# A nanobody against a lipid transfer family protein from Oleaceae

The target is a bifunctional inhibitor/plant lipid transfer protein/seed storage helical domain-containing protein from Oleaceae.

Target sequence: MSQVFVGNPGEAIACNQVHSSLRPCLEYLHGKGGSPPAACCKCNGLNILSKMINQSKRQEKQTFCKCIKTAASRAKFKANKSGQLPGKCGVKIAVPISPTIDCRK

Starting nanobody, numbered sequentially along the chain: QVQLQESGGGLVQAGSSLRLACAATGSTSGILQMGWYRQAPGKQRGMVAIITSGRFTDYADSVKGRFTISRDNAKNTVYLQMNSLKPEDTATYYCHAKEPSGDILSAADYDYWGQGTQVTVSS

Predicted starting complex, target first:
């Protein structure tokens, strides 16, 4: 019945995409280097993440926000690096990349 | 395992359109993202378009406004509609799928590639 690769964006699928997009950024988010690597910022990284968050409806955006919050907490992102990351990649993201964000807004 | 099979390539005149298709078979339930990459002789393989399982898309700047990636959920198939083709679009086009290996702390995701389909655009 359903086509799982494109037809069923559930919470687990949404978080998997968030994790996949942020994984290339981990060394930068842990404090290594002054700039994020190209893979972190490009189409498979922050660029697609920003489109997912900015173009999503409220309920989807809250789901992506929870996924980002969990990823940031579990992987222990450094706050200054996660705060700088969208700017360093030249994108705007409607949800901060932070372990302490309030996703109810 | 995921297998990807491309179709729809060919030789066309500049200004023409083509539609590529990529059918995914095998264990497709975990695919996060599919896309099209291309490689011309002497160049590196570059992203053309991607589409996530949640419907979000991204495009290379050189194809924006001319190419559209889409999906057919019933057929496990992703399409690339290529309009206003130019000679510089000549390349082998590869379908790509990404499958997660785990959460944020896991190893890199799995990548699957098709064998490629040739698109040649003549003047």
């Amino acid at each position: 019945m359903s086509q799982v690769f494109v037809g069923n964006p559930g919470e687990a699928i949404a978080c998997n995409q968030v994790h996949s997009s942020l994984r290339p950024c981990l060394e930068y988010l842990h404090g290594k280097g002054g700039s994020p690597p190209a893979a972190c910022c490009k189409c498979n990284g922050l660029n697609i993440l920003s489109k997912m968050i900015n173009q999503s409806k409220r309920q989807e955006k809250q789901t992506f926000c929870k996924c980002i919050k969990t990823a940031a907490s579990r992987a222990k992102f450094k706050a200054n690096k996660s705060g700088q990351l969208p700017g360093k990649c030249g994108v705007k993201i409607a949800v901060p990349i932070s372990p302490t964000i309030d996703c109810r807004k | 395992q995921v297998q990807l099979q491309e179709s729809g390539g060919g030789l066309v005149q500049a200004g023409s359109s083509l539609r590529l298709a990529c059918a995914a078979t095998g264990s497709t339930s975990g695919i996060l993202q599919m896309g099209w990459y291309r490689q011309a002789p002497g160049k590196q393989r570059g992203m053309v378009a991607i589409i996530t399982s949640g419907r979000f898309t991204d495009y290379a700047d050189s194809v924006k406004g001319r190419f559209t990636i889409s999906r057919d959920n019933a057929k496990n198939t992703v399409y690339l509609q290529m309009n206003s083709l130019k000679p510089e679009d000549t390349a082998t086009y590869y379908c790509h799928a990404k499958e997660p290996s785990g959460d944020i702390l896991s190893a890199a995701d799995y990548d699957y590639w098709g064998q490629g389909t040739q698109v040649t655009v003549s003047s």

All structures and binding effects here are predicted by computation, and none has been measured.

## CDR2 against the target's helices

We begin with T52I in the binder's CDR2, where the threonine rests against target I48. Compared with the starting design, our reference, the modelled interface is essentially unchanged. Isoleucine keeps I48 and reaches target Q17 and M52, but the broader contact brings no clear benefit, so threonine stays.

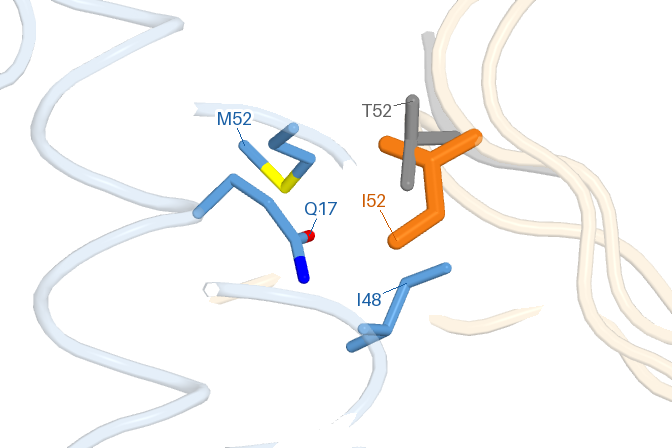
T52I beside target Q17, I48 and M52, with the old side chain in gray, the new one in orange and target residues in blue. Throughout, dashed lines are the polar contacts of just the one model drawn; only those that persist from model to model count as bonds in the text.

Also in CDR2, F56L replaces a ring that lies across target M52, Q55, S56 and F64. The modelled interface deteriorates. Leucine touches only target K51 and M52, and the salt bridge from binder R55 to target E60 disappears. The patch probably suits a broad aromatic face, which leucine cannot supply.

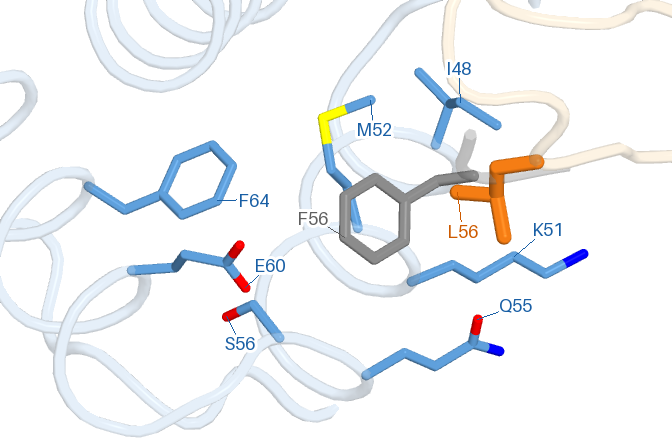
F56L with target I48, K51, M52, Q55, S56, E60 and F64.

The candidate T52V returns to the threonine beside target I48. Here the modelled interface improves, and this becomes the reference. Valine contacts target Q17, I48 and M52, while binder T57 and K98 gain hydrogen bonds to target K51 and S20. Exchanging a hydroxyl for a methyl plausibly suits these largely nonpolar neighbours. Isoleucine touches the same residues, however, so the contacts alone do not explain valine's advantage; its smaller size may fit better.

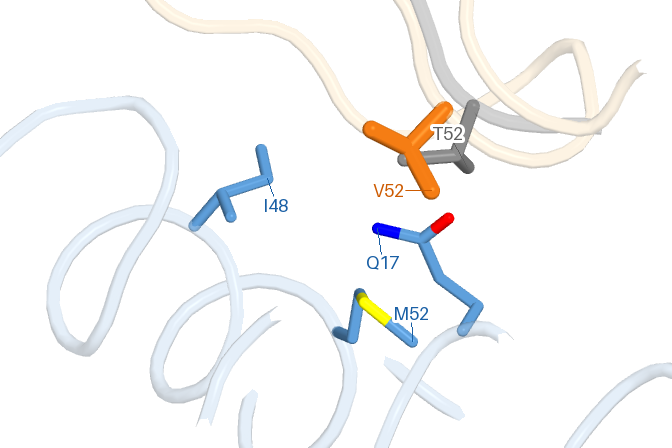
T52V among target Q17, I48 and M52.

## CDR3 and the surface around target N16 to L26

In CDR3, D109Q changes an aspartate that hydrogen-bonds to target S20 and lies near target R23. The result is a deterioration of the modelled interface. Glutamine only grazes those two residues. The likely cost is the loss of a short, negatively charged side chain that can accept a hydrogen bond beside an arginine.

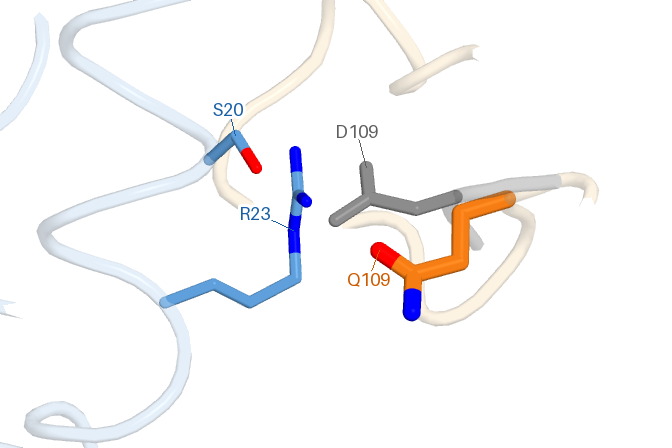
D109Q next to target S20 and R23.

Binder I104 nestles among target H19, L22, R23, L26, A71 and A75, and its substitution is I104W. The modelled interface holds steady. Tryptophan meets the same residues and preserves the backbone hydrogen bond to R23. This largely hydrophobic site seems to accommodate extra bulk without rewarding it, and we keep isoleucine.

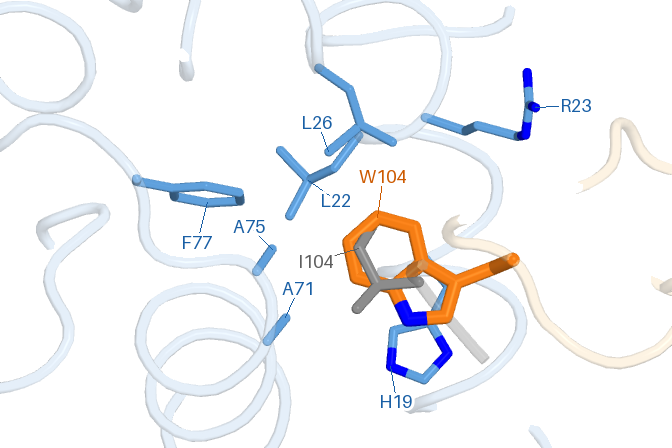
I104W surrounded by target H19, L22, R23, L26, A71, A75 and F77.

Earlier in the loop, P100R replaces a proline lying against target N16 and Q17. The modelled interface deteriorates sharply. Arginine retains only N16, and binder K98 loses its hydrogen bond to target S20. Proline is compact and restricts the backbone, so a long, flexible side chain may spoil both the local fit and the shape of CDR3.

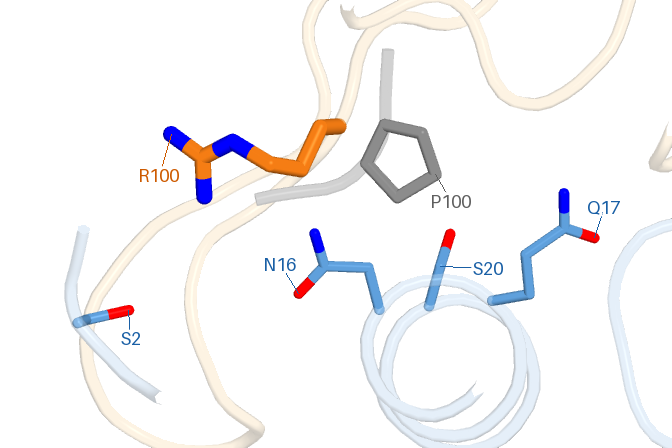
P100R near target S2, N16, Q17 and S20.

## Along the CDR2 and CDR3 loops

Back in CDR2, T57V alters a residue whose link to target K51 is a backbone hydrogen bond. Little changes in the modelled interface. Valine merely brushes target I48 and K51, and that bond is gone, though neighbouring binder D58 now leans on K51. The two effects may offset each other. The reference keeps threonine.

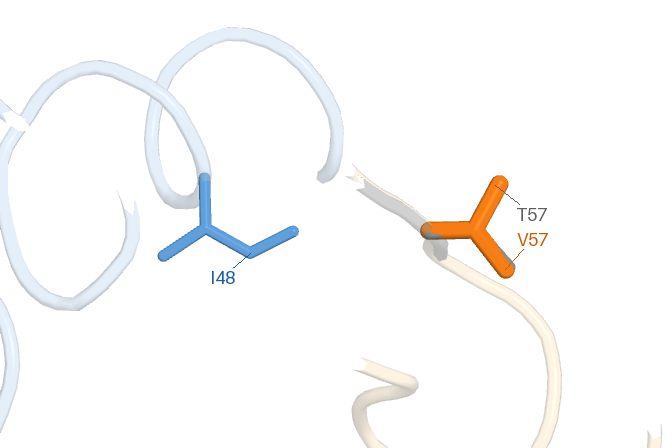
T57V and target I48.

The CDR3 candidate S101V concerns a serine that hardly reaches target N16. Again the modelled interface stays level. Valine has only faint contact with target N16 and R23, so this side chain seems peripheral. Binder P100 gains a backbone hydrogen bond to N16 without clear benefit, and the substitution is not retained.

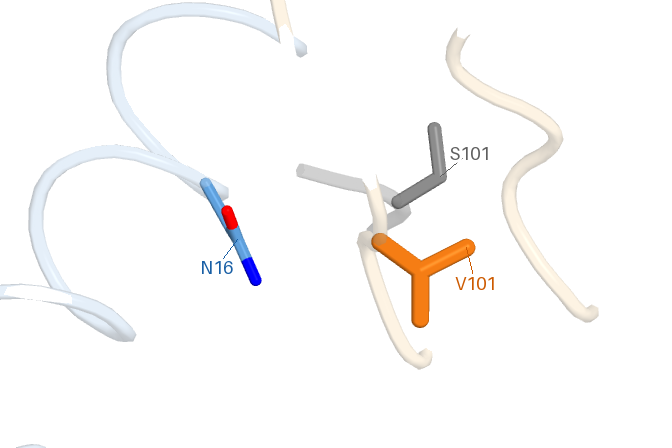
S101V and target N16.

With V52S we revisit the CDR2 valine that sits against target Q17, I48 and M52. This time the modelled interface deteriorates. Serine keeps I48 and forms a hydrogen bond to Q17, but lets go of M52. Taken with the other variants, this suggests that a snug nonpolar fit is worth more here than an added polar bond.

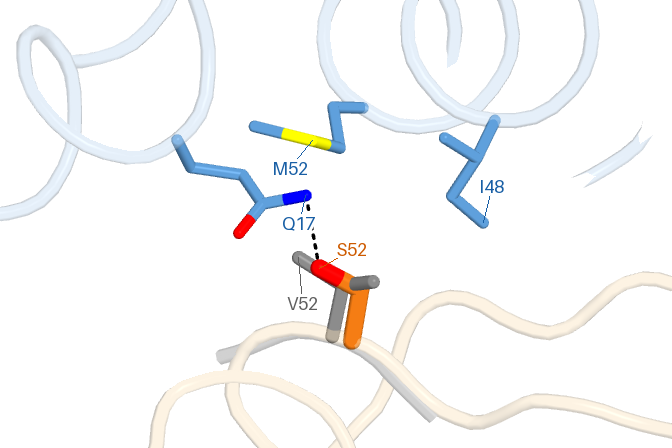
V52S among target Q17, I48 and M52.

Near the start of CDR3, K98Y replaces a lysine that hydrogen-bonds to target S20. The modelled interface deteriorates severely. No reliable binding arrangement emerges, so we have no new contacts to interpret. A rigid ring might not fit where a flexible lysine does, or the charge might matter, but both ideas are conjecture.

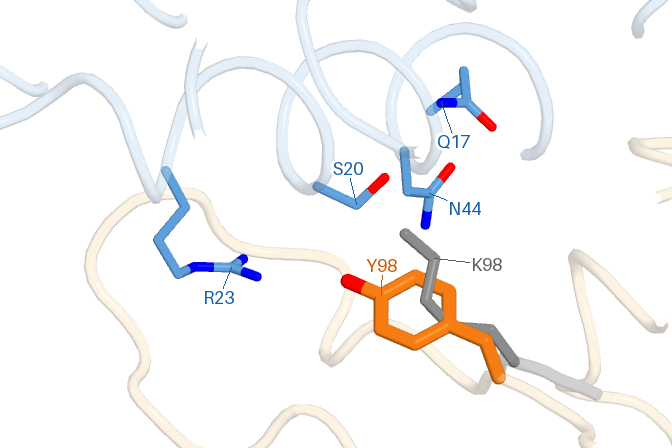
K98Y with target Q17, S20, R23 and N44.

In CDR2, F56K changes the phenylalanine that in the reference covers target M52 and Q55. We see a large deterioration in the modelled interface. The nanobody cannot be placed with any certainty, which leaves the lysine's contacts unknown. As with leucine, losing the ring is a likely cost, perhaps compounded by a positive charge near target K51.

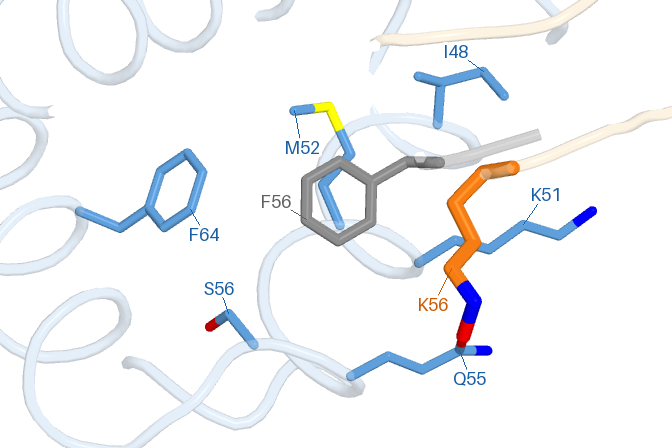
F56K with target I48, K51, M52, Q55, S56 and F64.

## Across the three CDRs

Our next candidate combines L32N in CDR1, S53G and F56Y in CDR2, and A107G in CDR3. In the reference, binder L32 contacts target I13, and binder F56 contacts target M52 and Q55. Binder S53 only skims target V4 and F5, as binder A107 does target R23.

Together, the substitutions improve the modelled interface, and all four enter the reference. N32 keeps target I13 and adds a hydrogen bond to target Q17. Y56 spreads over target M52, Q55, S56, E60 and F64 and hydrogen-bonds to E60, while the glycines make little or no contact. Tyrosine's ring and hydroxyl look well matched to this mixed surface, but no substitution is tested alone, so none can take the credit.

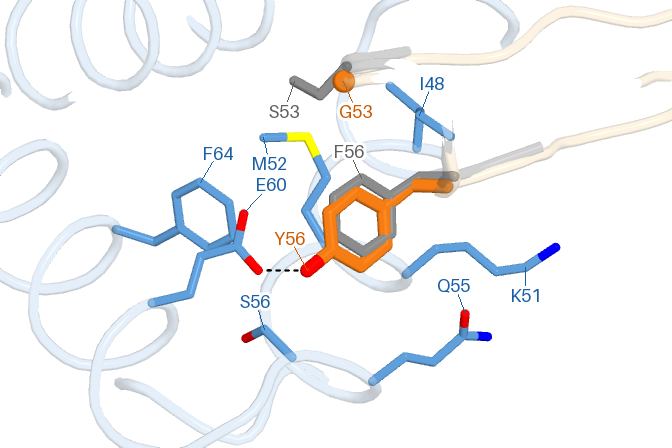
F56Y and S53G with target I48, K51, M52, Q55, S56, E60 and F64.

In CDR3, L105D replaces a leucine resting on target R74 and A75. The modelled interface deteriorates. Aspartate scarcely touches target L26, R74 or A75 and forms no salt bridge with the arginine. Leucine probably serves as a nonpolar cover for the alanine and the arginine's carbon chain, and a nearby opposite charge does not guarantee an ion pair.

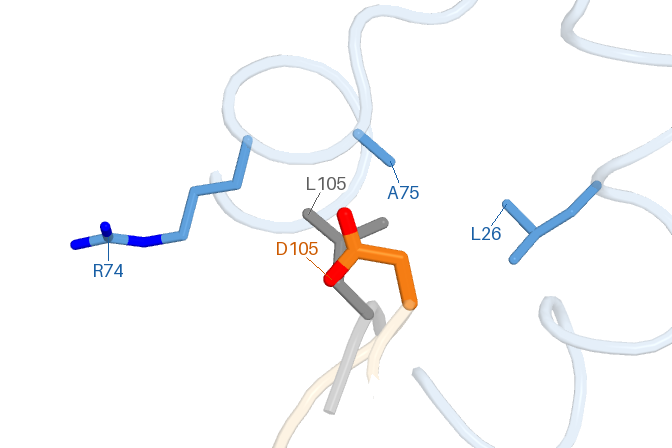
L105D beside target L26, R74 and A75.

The CDR2 substitution D58Y removes an aspartate that hydrogen-bonds to target N47 and forms a salt bridge with target K51. Deterioration of the modelled interface is pronounced. Tyrosine lies against target I48, K51 and M52 and hydrogen-bonds to the backbone of the latter two. But the nanobody shifts, and binder N32 and Q33 lose their hydrogen bonds to the target. The new contacts apparently cannot repay the lost charge pair and the disturbance to CDR1.

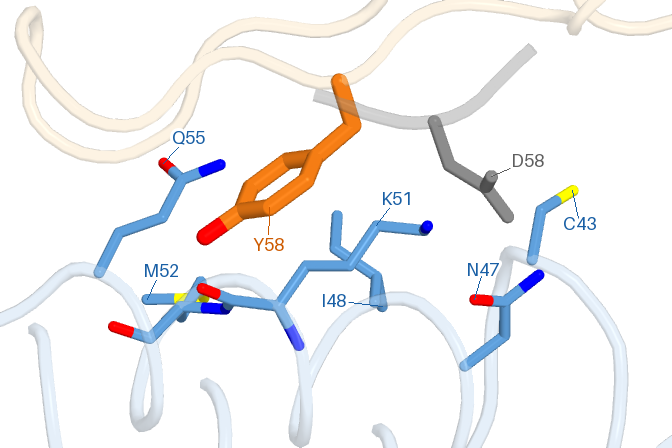
D58Y with target C43, N47, I48, K51, M52 and Q55.

In CDR1, Q33N shortens a glutamine that hydrogen-bonds to target Q17 and N44. The modelled interface improves, giving us a new reference. Asparagine keeps both partners, and binder I50 and P100 gain contact with target C43 and S20 respectively. The shorter amide may let the surfaces settle closer. The contacts are not a full explanation, since binder N32 and K98 lose their hydrogen bonds to target Q17 and S20.

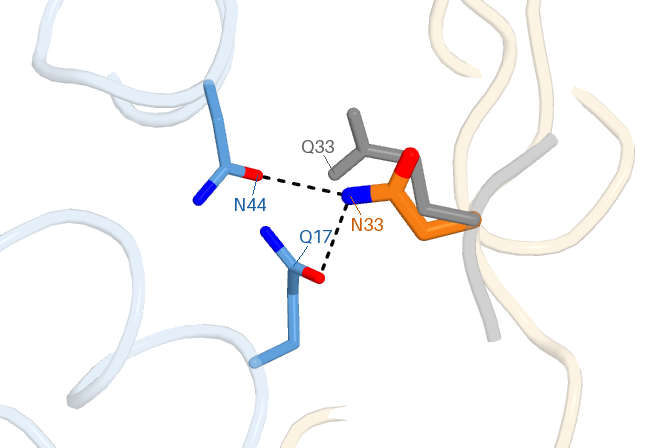
Q33N with target Q17 and N44.

## CDR3 and CDR2 around the target's helices

The candidate P100H changes the CDR3 proline, which now lies against target N16, Q17 and S20. The modelled interface deteriorates greatly. Histidine, like arginine, keeps only N16, and farther away binder M47 and I50 lose target C43. Two different replacements thus suggest that proline's compact shape or backbone constraint helps seat the nanobody.

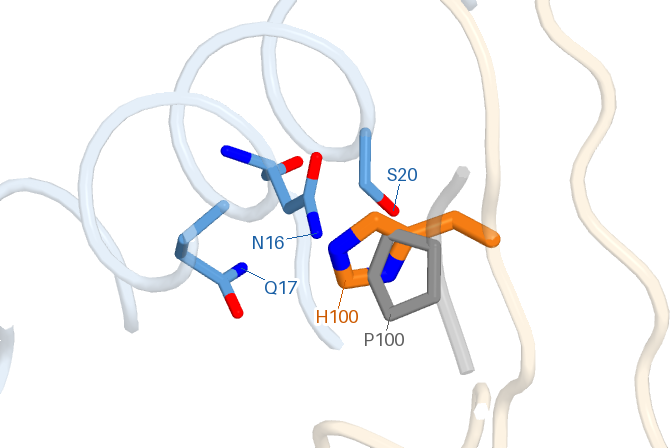
P100H near target N16, Q17 and S20.

With D58V we return to the CDR2 aspartate and its salt bridge to target K51. A steep deterioration of the modelled interface follows. Valine still touches the lysine but cannot pair with its charge, and binder contacts with target C43 and I48 thin out. Since both a small and a large neutral replacement fare poorly, the charge is probably what matters.

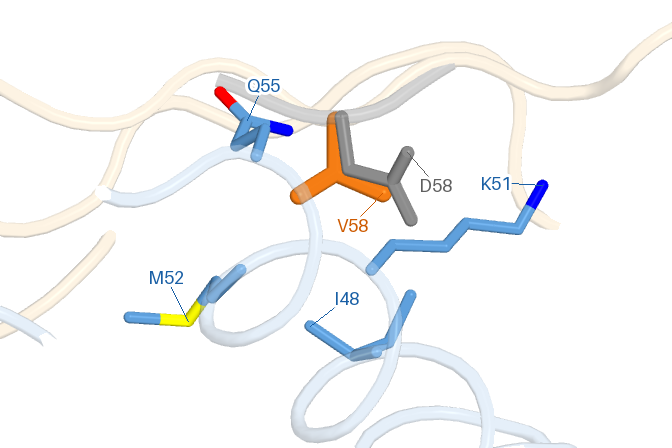
D58V with target I48, K51, M52 and Q55, the old binder overlaid on the new pose.

In CDR3, D109L replaces an aspartate that now has both a hydrogen bond to target S20 and a salt bridge to target R23. Here the modelled interface deteriorates heavily. Leucine rests on R23 but makes neither bond, and binder Y56 loses target Q55 and S56. Alongside the milder setback with glutamine, this suggests that the site needs polarity and prefers a negative charge.

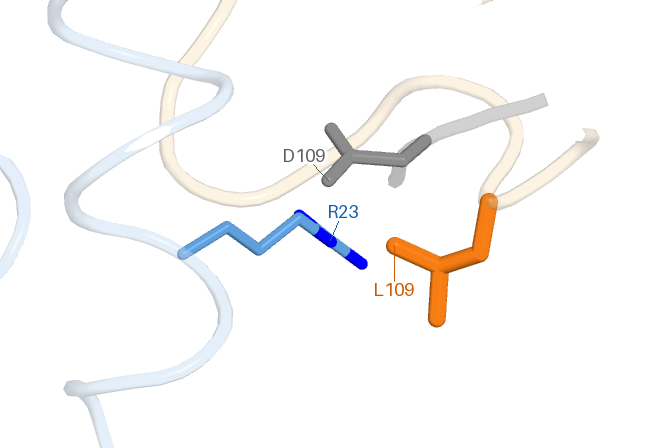
D109L with target R23, the old binder overlaid on the new pose.

The CDR2 substitution I50L rearranges the branching of a side chain that touches target C43 and I48. The modelled interface is much the same. Leucine keeps I48 and gives up C43, which suggests that the C43 contact is dispensable here. Isoleucine remains in the reference.

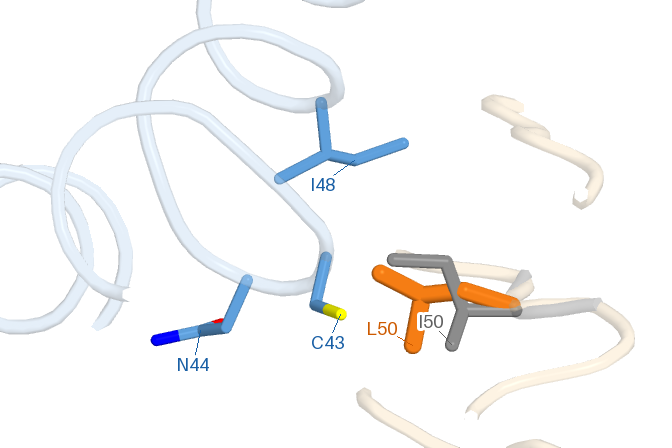
I50L beside target C43, N44 and I48.

## What this target asks of a binder

The best design overall is the reference established by Q33N, carrying L32N, Q33N, T52V, S53G, F56Y and A107G. Its modelled interface is greatly improved over the start and is predicted with confidence.

Final nanobody sequence: QVQLQESGGGLVQAGSSLRLACAATGSTSGINNMGWYRQAPGKQRGMVAIIVGGRYTDYADSVKGRFTISRDNAKNTVYLQMNSLKPEDTATYYCHAKEPSGDILSGADYDYWGQGTQVTVSS

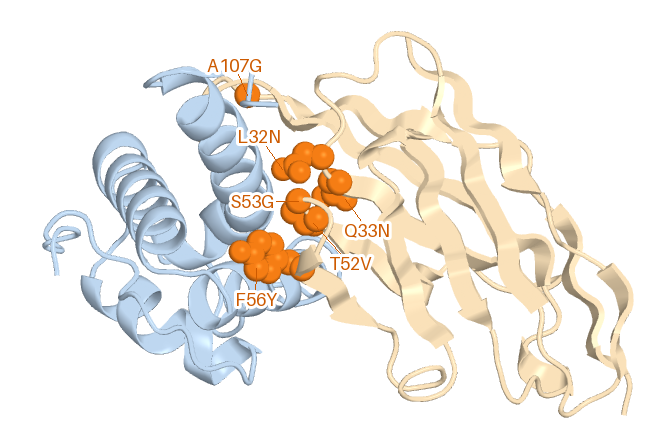
The final complex, with the target in pale blue, the binder in pale orange and the side chains that differ from the start as orange spheres.

The predictions favor two acidic anchors on the binder, D58 facing target K51 and D109 facing target R23 and S20. Between them, they favor a short amide at binder position 33 for target Q17 and N44, and proline at 100 against target N16, Q17 and S20. Binder K98 appears worth keeping, although its role is unclear.

For the surface around target I48 and M52, the predictions favor valine at binder position 52, isoleucine or leucine at 50, and an aromatic ring at 56, where the final tyrosine also reaches target E60. In CDR3, they favor hydrophobic residues at 104, which fills the site lined by target L22, L26, A71 and A75, and at 105 beside it. Binder positions 57 and 101 tolerate valine without gain.

They disfavor neutralizing either anchor, putting bulky residues at binder positions 98 or 100, giving up the ring at 56, and placing serine at 52 or aspartate at 105. On this target, the predictions favor well-fitted shapes and preserved charge pairs over added bulk.